# A minibinder against Blepharisma stoltei indoleamine 2,3-dioxygenase-I

The starting design was a 63-residue, three-helix minibinder set against indoleamine 2,3-dioxygenase-I from Blepharisma stoltei. All structures and outcomes here were computed rather than measured, and real binding may differ.

Target sequence: MNFSRLFSTLPSSLLSFQSLPIQSFVQSIPPLSIPTSEALLPHYNLVKSIQDNPSDLASQIRKLPRFDPSLIIDDNDQIELATLLHAYLASAYYWHSSTPSQRIPSNISVPFCRLSNHLDRAPMISIVSTNFQNWKLKDESKEFHPDNIDSLFTFSGTDDETFFYHCGTYIEYLGNAIIETIPTFYNGIQTKNEEDVKNSLKIFVDTLKDMKKALSLVFQRVDPNVFYFGFRRYLGSFDGVIYEGVSETPLKLMGSTAAQSPLVRLIDAIFTLNSNDTFLSGIFPYMKKEHRDFIAFVEKSRPKDIRKTVVDLDAVDEWNSVIEEFANFRKTHCKLAYQYIIKPSQGGSTKGTGGSSIESFLNSLIENTRKLMITTYY

Starting binder: MFDDDDDNSLSGRIKKSSEIFAKYKEELSELLSDDEIEFVFYFLTFSQIPQLIEFLRRRRRRR

Predicted complex (target, then binder):
């Protein structure tokens, strides 16, 4: 009997899909669409009316009763809907006139901060507000696809706004294939299973290609002028905002941005070698707690010798194909942001002659993505 | 509550994020238009923004 077999080390805890903190970024049951608390009906009705461009919206917002979150504190679905309603009211109030309203009235800010604190999330509109908590199926017998996803609430009432949001929601949904594959990929690396590693990398490539195709639908279906002039402003950052009744500290709060994508952050966590403390302090407060905790779990669980194992298993071509498709997705995303944000502005600011420098930097950033490739030639 | 002194609390993380955002916006305002700054914050993470700032400053000095 070989005694070395009695003391062989067992592998670290292997992952299973069922043991992951979450199995999807997009919930399987649609978000709550109508409040069950009568105390939220005035807020619900006013938010539904924003798209009709009411002439006295700021005054109507100031007249809303102060909602008491203790009425719903044991119902997370109601808390999410109440938080979404307050996010829309705060954004509509801040952006009501051509000059941003620097002070959010206490009947909104106090409950909004209490609701957000319960969710461990910044009191600010985000992709949680516009995407993850703002969808329903048009036809429940059909697939989850932007053509079949409707918004619960919009600022503009346009189909362009709805499609813009839910193209992004659909991309996050496509990410289920990546989440499902993480255990096979990580376990394959730890156990040096060539087939599992290569098949996992192929699934990542195919998913990134599908994500790029989905993102490209925005070019076909969203008019840049409707985006830029119709609803973009309401998604914007608050600059020096004061939340009355909460604090007199002026804050800069990040608006709804693509940087908040949990799927893109998850892909970064799988494939990058470095955690980013500035990243965690910057955008994570705007994300769902379960999303950012899952990303942190995936980063912490990442096998230490991934690159070496990929080389040893002769999977370099598969690895580099994932990195190439990730760079391709980033390139498509950059083109979209330029055409929808920069191009409609006509580049008219006298400070803004930096356009070609931004393009040069973004090209170098995409090239830095390619540094994740394995290029050993011995 | 934004008056919490605990850096690891939600309030402390939001205040720190607000300070970093304000710092980067001020630095970028010397280099970019408001729409270009919006593009930058829409697309880039906070870790990438200092790299952009340094890149833009190097190109300005070379000219």
């Amino acid at each position: 009997m070989n005694f070395s077999r009695l003391f062989s080390t067992l592998p670290s805890s292997l992952l299973s899909f069922q043991s992951l903190p979450i199995q999807s970024f997009v919930q399987s049951i649609p978000p709550l669409s109508i409040p069950t608390s009568e105390a939220l009906l005035p807020h619900y009705n006013l938010v539904k009316s924003i798209q009709d461009n009411p002439s006295d919206l700021a005054s109507q917002i100031r007249k809303l009763p102060r909602f008491d979150p203790s009425l719903i504190i044991d119902d997370n679905d109601q808390i999410e809907l109440a938080t979404l309603l307050h996010a829309y009211l705060a954004s509509a109030y801040y952006w009501h006139s051509s000059t941003p309203s620097q002070r959010i009235p206490s009947n909104i800010s106090v409950p909004f901060c209490r609701l957000s604190n319960h969710l461990d999330r910044a009191p600010m509109i985000s992709i949680v507000s516009t995407n993850f908590q703002n969808w329903k199926l048009k036809d429940e017998s059909k697939e989850f696809h932007p053509d079949n996803i409707d918004s619960l609430f919009t600022f503009s009432g346009t189909d362009d706004e709805t499609f813009f949001y839910h193209c992004g929601t659909y991309i996050e949904y496509l990410g289920n294939a990546i989440i499902e594959t993480i255990p096979t990929f990580y376990n394959g690396i730890q156990t040096k299973n060539e087939e599992d590693v290569k098949n996992s990398l192929k699934i990542f490539v195919d998913t990134l290609k599908d994500m790029k195709k989905a993102l490209s639908l925005v070019f076909q279906r969203v008019d840049p002028n409707v985006f830029y002039f119709g609803f973009r402003r309401y998604l914007g950052s608050f600059d020096g905002v004061i939340y009355e009744g909460v604090s007199e500290t002026p804050l800069k709060l990040m608006g709804s941005t693509a940087a908040q994508s949990p799927l893109v952050r998850l892909i970064d966590a799988i494939f990058t070698l470095n955690s980013n403390d500035t990243f965690l302090s910057g955008i994570f407060p705007y994300m769902k707690k379960e999303h950012r905790d899952f990303i942190a779990f995936v980063e912490k669980s990442r096998p230490k010798d991934i690159r070496k194992t990929v080389v040893d298993l002769d999977a370099v071509d598969e690895w580099n194909s994932v990195i190439e498709e990730f760079a391709n997705f980033r390139k498509t995303h950059c083109k979209l942001a330029y055409q929808y944000i920069i191009k409609p502005s006509q580049g008219g600011s006298t400070k803004g002659t930096g356009g070609s420098s931004i393009e040069s930097f973004l090209n170098s950033l995409i090239e830095n993505t390619r540094k994740l490739m394995i290029t050993t030639y011995y | 509550m934004f008056d919490d002194d605990d850096d690891n609390s939600l309030s402390g993380r939001i205040k720190k994020s607000s300070e970093i955002f304000a710092k980067y916006k001020e630095e970028l305002s010397e280099l970019l238009s408001d729409d270009e700054i919006e593009f930058v914050f829409y697309f880039l993470t906070f870790s990438q923004i200092p790299q952009l700032i340094e890149f833009l400053r190097r190109r300005r000095r070379r000219r």

Below, residues numbered up to 63 are the binder's, and all higher numbers are the target's. Near the binder's N-terminus, Phe2 lay on a patch including Pro123, Val246 and Leu251, and helix 1 ran past Asp120 and Lys252. Helix 2 pressed Phe39, Tyr42 and Phe43 against a largely nonpolar surface around Ala337, Ile341 and Leu362. A short loop led to helix 3, which covered Phe361.

## The helical faces and connecting loop

The first candidate, Phe21Trp + Ser29Ala + Leu56Ile, left predicted binding about the same and was not kept. Trp21 met the target's Ser237, Lys252 and Leu253 as phenylalanine had, suggesting room for a larger ring. The other positions had little or no contact either way.

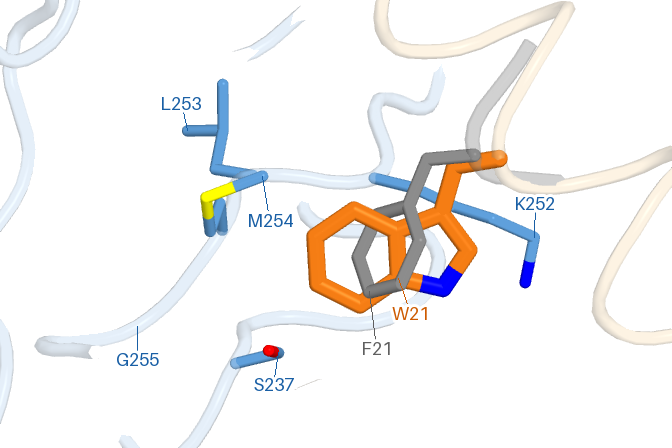
Phe21Trp beside Ser237, Lys252 and Leu253, with the old side chain gray, the new one orange and target residues blue. Each close-up shows one of several predicted models, with close polar atoms joined by dashes; the text follows the consensus of the predictions, so the two can differ.

With Ile20Ser + Phe55Thr + Leu56Thr, the modelled interaction got weaker. Phe55 had rested on the target's Ser360 and Phe361, while Ile20 and Leu56 only grazed the surface. The candidate could not be placed reliably, but swapping hydrophobic side chains for small polar ones may have cost both packing and helix stability.

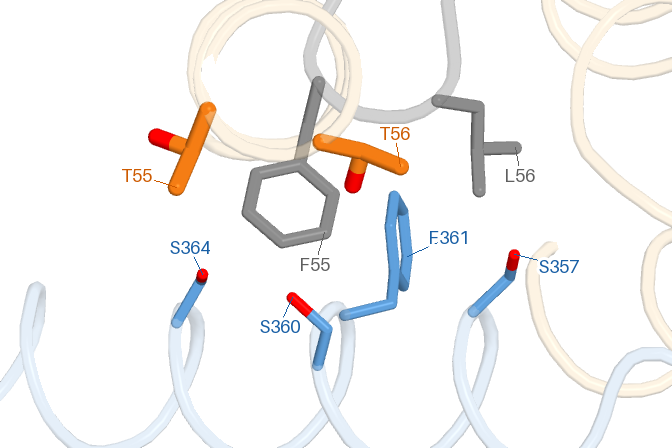
Phe55Thr and Leu56Thr near the target's Ser357, Ser360 and Phe361.

Ser18Asp + Glu38Gln + Tyr42Thr was predicted to be very harmful. Originally, Ser18 hydrogen-bonded to the backbone of Lys252, Glu38 formed a salt bridge with Arg232, and Tyr42 lay against Thr257, Ala258, Ala337 and Ile341. No dependable pose emerged, so the lost charge and ring are only plausible causes.

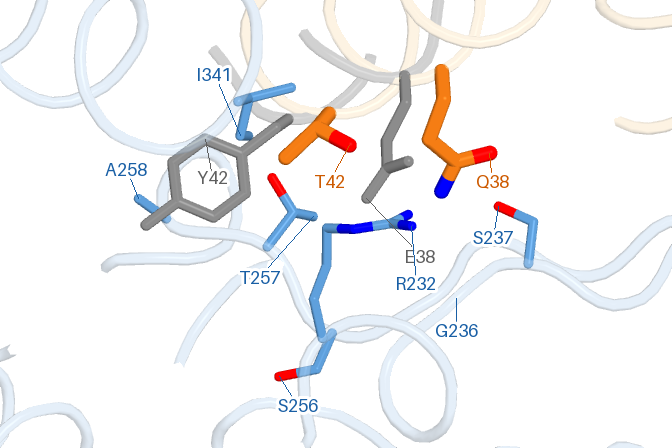
Tyr42Thr and Glu38Gln with the target's Arg232, Thr257, Ala258 and Ile341.

Predicted binding was weaker for Ser18Leu + Gln48Glu + Leu52Ile. Leucine removed the hydroxyl at position 18, and the other mutations altered residues that had touched Leu365 and Phe361. The new placement was too uncertain to show which mattered.

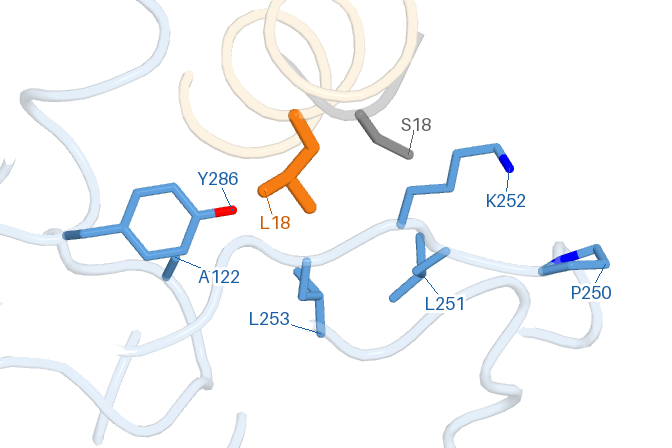
Ser18Leu near the target's Leu251, Lys252 and Leu253.

Arg13His + Leu44Gln + Gln48Arg made the modelled interaction much weaker. Arg13 had paired with Asp120, Leu44 had leaned on Phe361, and Gln48 on Leu365. Mostly neutral histidine and polar glutamine could have undermined the salt bridge and hydrophobic contact, though there was no trustworthy pose to check.

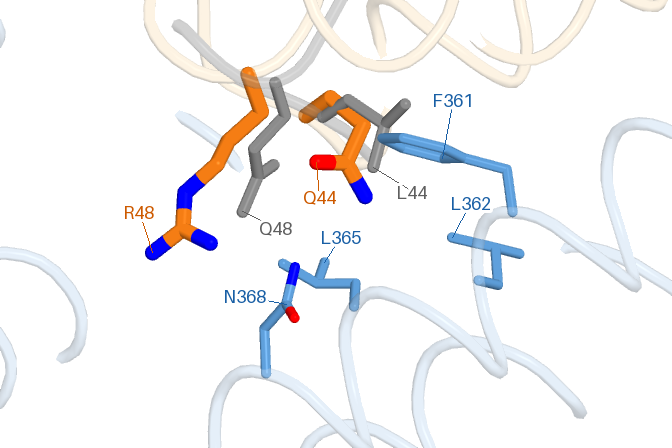
Leu44Gln and Gln48Arg beside the target's Phe361, Leu362 and Leu365.

For Ser18Val + Ser47Asn, predicted binding was far weaker. Valine's side chain cannot hydrogen-bond to Lys252, while Ser47 had only brushed Asn276 and Thr278. The binder's position was unresolved, and these modest contacts did not explain so large a loss.

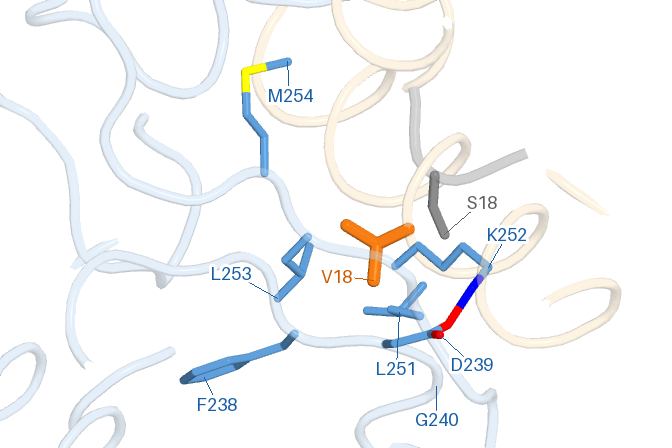
Ser18Val, laid onto the earlier design's pose, near the target's Leu251, Lys252 and Leu253.

Ser18Ile + Phe46Met was predicted to be harmless, and the starting design remained the best so far. Ile18 traded the Lys252 hydrogen bond for packing on Leu253, and Met46 kept Gly282 but lost Met254. Elsewhere, Ile14 and Ser17 gained contacts as Phe2 and Leu10 lost some. The bond at position 18 thus seemed dispensable in this setting.

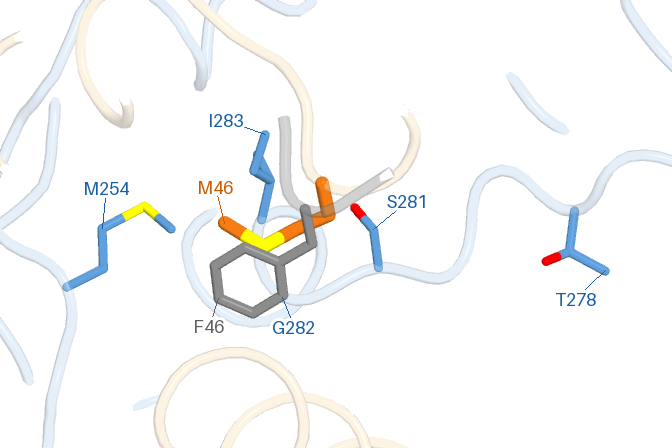
Phe46Met with the target's Met254 and Gly282.

## Helix 1, the N-terminal patch and the Ala258 surface

Phe21Tyr + Leu31Phe + Gln48Glu gave stronger predicted binding and became the best design so far. Tyr21 stayed against Ser237 and Lys252, left Leu253 and added a hydrogen bond to Ser237. Phe31 just reached Gly354, and Glu48 retained the contact with Leu365. A hydroxyl finding a polar partner may explain the gain, although tyrosine was never tested alone.

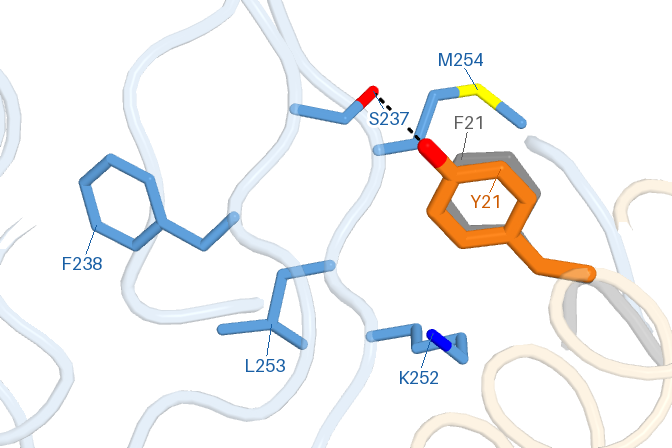
Phe21Tyr beside the target's Ser237, Lys252 and Leu253.

Added to that design, Asp7Glu + Leu10Phe + Ser47Asp left the modelled interaction essentially unchanged and was set aside. Position 7 still had no steady partner, and Phe10 covered Asp120 and Arg121 as leucine had, so the ring apparently added little. Residue 47 shifted from Asp277 to Phe279.

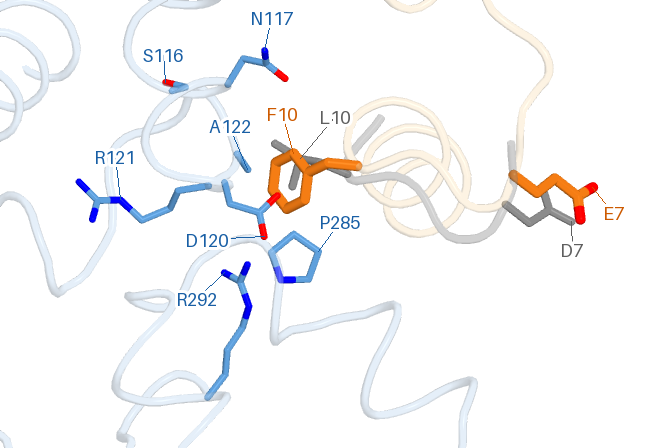
Leu10Phe and Asp7Glu with the target's Asn117, Asp120 and Arg121.

Ser18Asn + Tyr42Phe + Gln51Ala was predicted to be harmful. Asn18 preserved the Lys252 hydrogen bond. Phe42 kept the backbone bond to Ala258 but lost that to Ala259, and Ala51 no longer reached Phe361. Tyr21 also parted from Ser237, so several small losses may have added up.

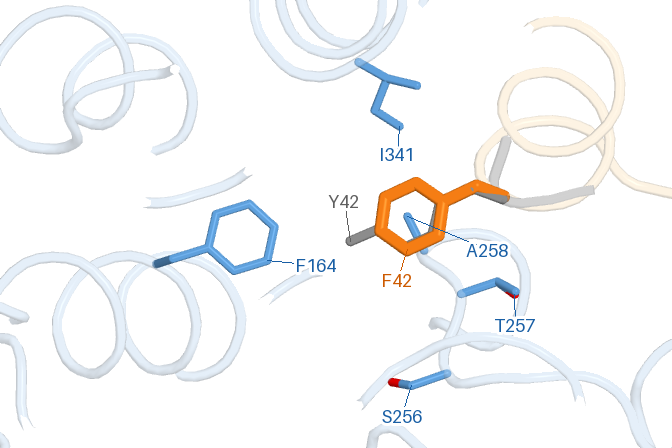
Tyr42Phe among the target's Ser256, Thr257, Ala258 and Ile341.

The modelled interaction weakened with Phe2Asn + Glu38Arg. Asn2 held none of phenylalanine's contacts on the patch around Pro123 and Leu251, and neighbouring Met1 lost Cys113 and Asn117. Arg38 brought a positive charge next to the target's Arg232. Lost hydrophobic packing, repulsion or both could have been responsible.

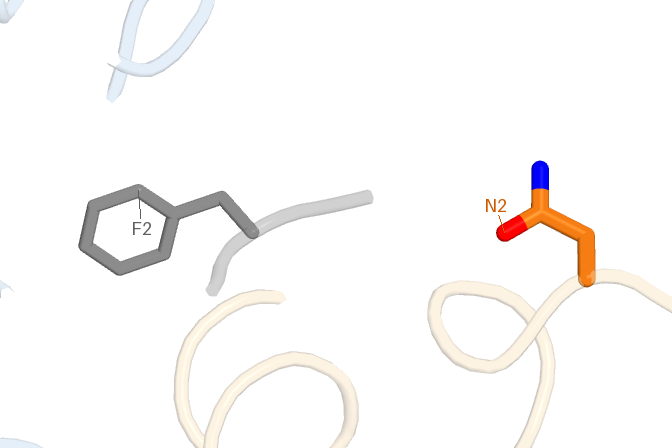
Phe2Asn, with the old binder laid onto the new pose and no target residue near enough to draw.

Ser18Gln + Ile20Leu + Ser47Asp was predicted to be helpful, and all three mutations were carried forward. Gln18 kept the bond to the Lys252 backbone while also lying against Leu251 and Lys252. Leu20 grazed Ser281, and residue 47 moved from Asp277 to Thr278. Glutamine's combination of reach and a polar tip may have contributed, even as Tyr21 lost its hydrogen bond in this model.

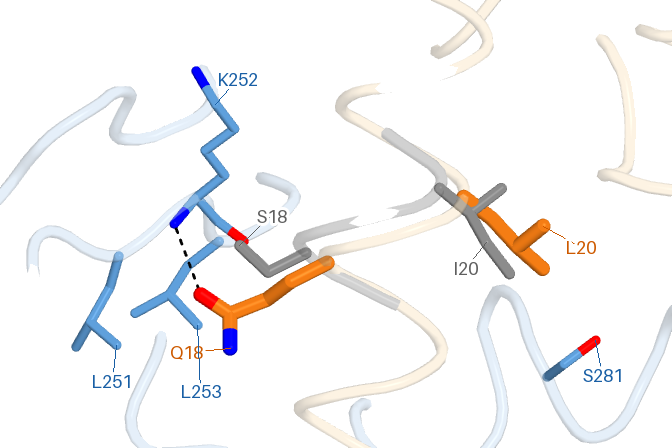
Ser18Gln and Ile20Leu with the target's Leu251, Lys252 and Ser281.

## The ends of helix 2 and the Leu251 strand

Phe2Leu + Asp35Asn + Arg59Tyr had weaker predicted binding than the best design so far. Leu2 gave up Cys113, Pro123 and Val246 and only skimmed Leu251, hinting that hydrophobicity alone was insufficient there. Asn35 still hydrogen-bonded to Tyr228 but lacked aspartate's charge, and Tyr59 made only glancing contact where arginine had rested on Ser357.

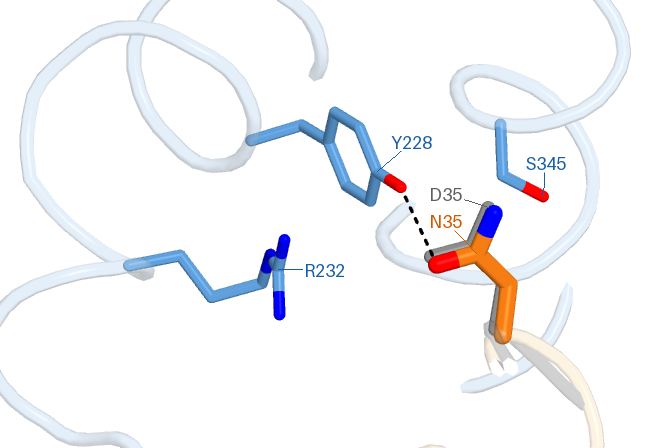
Asp35Asn near the target's Tyr228, Arg232 and Ser345.

With Ile14Leu + Gln18Trp, the modelled interaction got far weaker. Leu14 met Ala122 and Pro285 as isoleucine had. Trp18 still touched Lys252 but lost the hydrogen bond and Leu251, while Leu44 slid from Phe361 to Leu362. The bulky indole may have fitted poorly against the strand, though an effect of Leu14 could not be excluded.

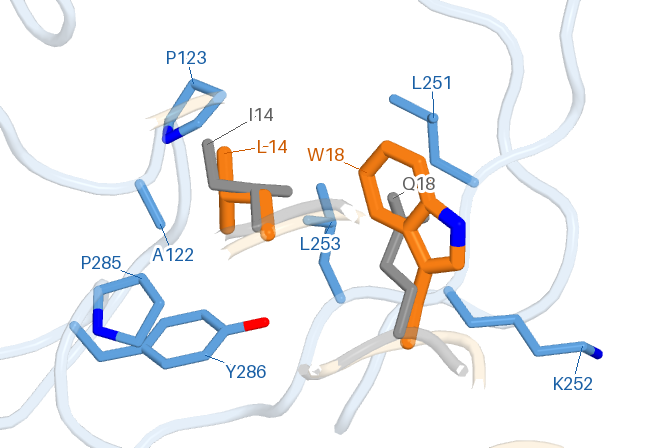
Ile14Leu and Gln18Trp with the target's Ala122, Leu251, Lys252 and Pro285.

Phe43Val + Arg59Glu strengthened predicted binding and was kept. Val43 held His333 and Cys334 but no longer reached Leu362, and Glu59 touched Ser357 more lightly than arginine had. Asp35 gained a hydrogen bond to Ser345, while Phe39 lost Ile341. A smaller side chain may have let helix 2 settle differently, but the contacts did not clearly explain the gain.

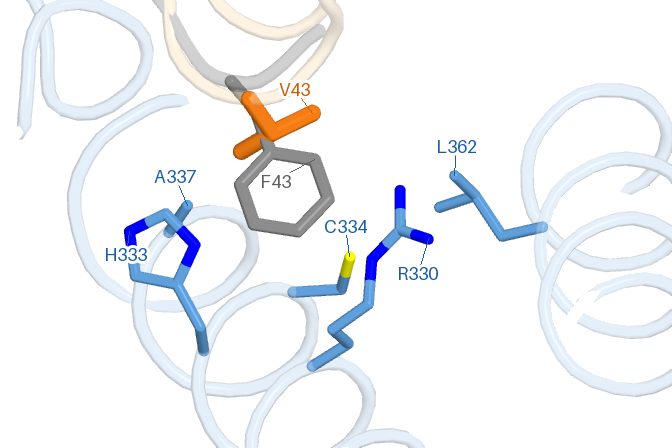
Phe43Val beside the target's His333, Cys334 and Leu362.

## The interface as a whole

That last candidate was the best overall, with a confidently modelled interface and far stronger predicted binding than the start. It carried Ser18Gln + Ile20Leu + Phe21Tyr + Leu31Phe + Phe43Val + Ser47Asp + Gln48Glu + Arg59Glu.

Final binder: MFDDDDDNSLSGRIKKSQELYAKYKEELSEFLSDDEIEFVFYVLTFDEIPQLIEFLRRERRRR

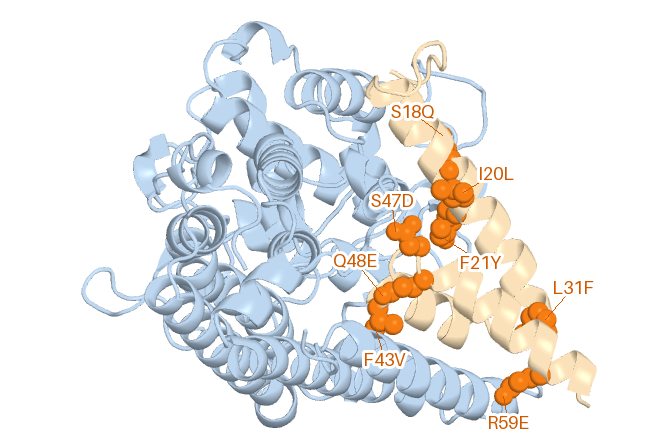
The final complex, with the target pale blue, the binder pale orange and side chains that differ from the start as orange spheres.

Because mutations always came in groups, preferences at single positions are inferences. The predictions favored aromatic side chains on the target's largely nonpolar patches: Phe2 near Pro123 and Leu251, Tyr42 against Ala258 and Ile341, and the never-varied Phe39 near Tyr338. Valine sufficed at position 43, while Leu44, Leu52 and Phe55 gave hydrophobic cover to the target helix bearing Phe361.

Beside the Lys252 strand, the favored design offered hydrogen-bonding side chains: Gln18 to the backbone, and Tyr21 to Ser237, a bond present again in the final model. It also matched charges, with Asp35 and Glu38 facing Arg232, Glu48 facing Arg330, and Lys25 facing Asp239.

The predictions disfavored combinations that replaced Phe2 or Tyr42, made Leu44 or Phe55 polar, put tryptophan at position 18, or brought a positive charge up to the target's Arg232.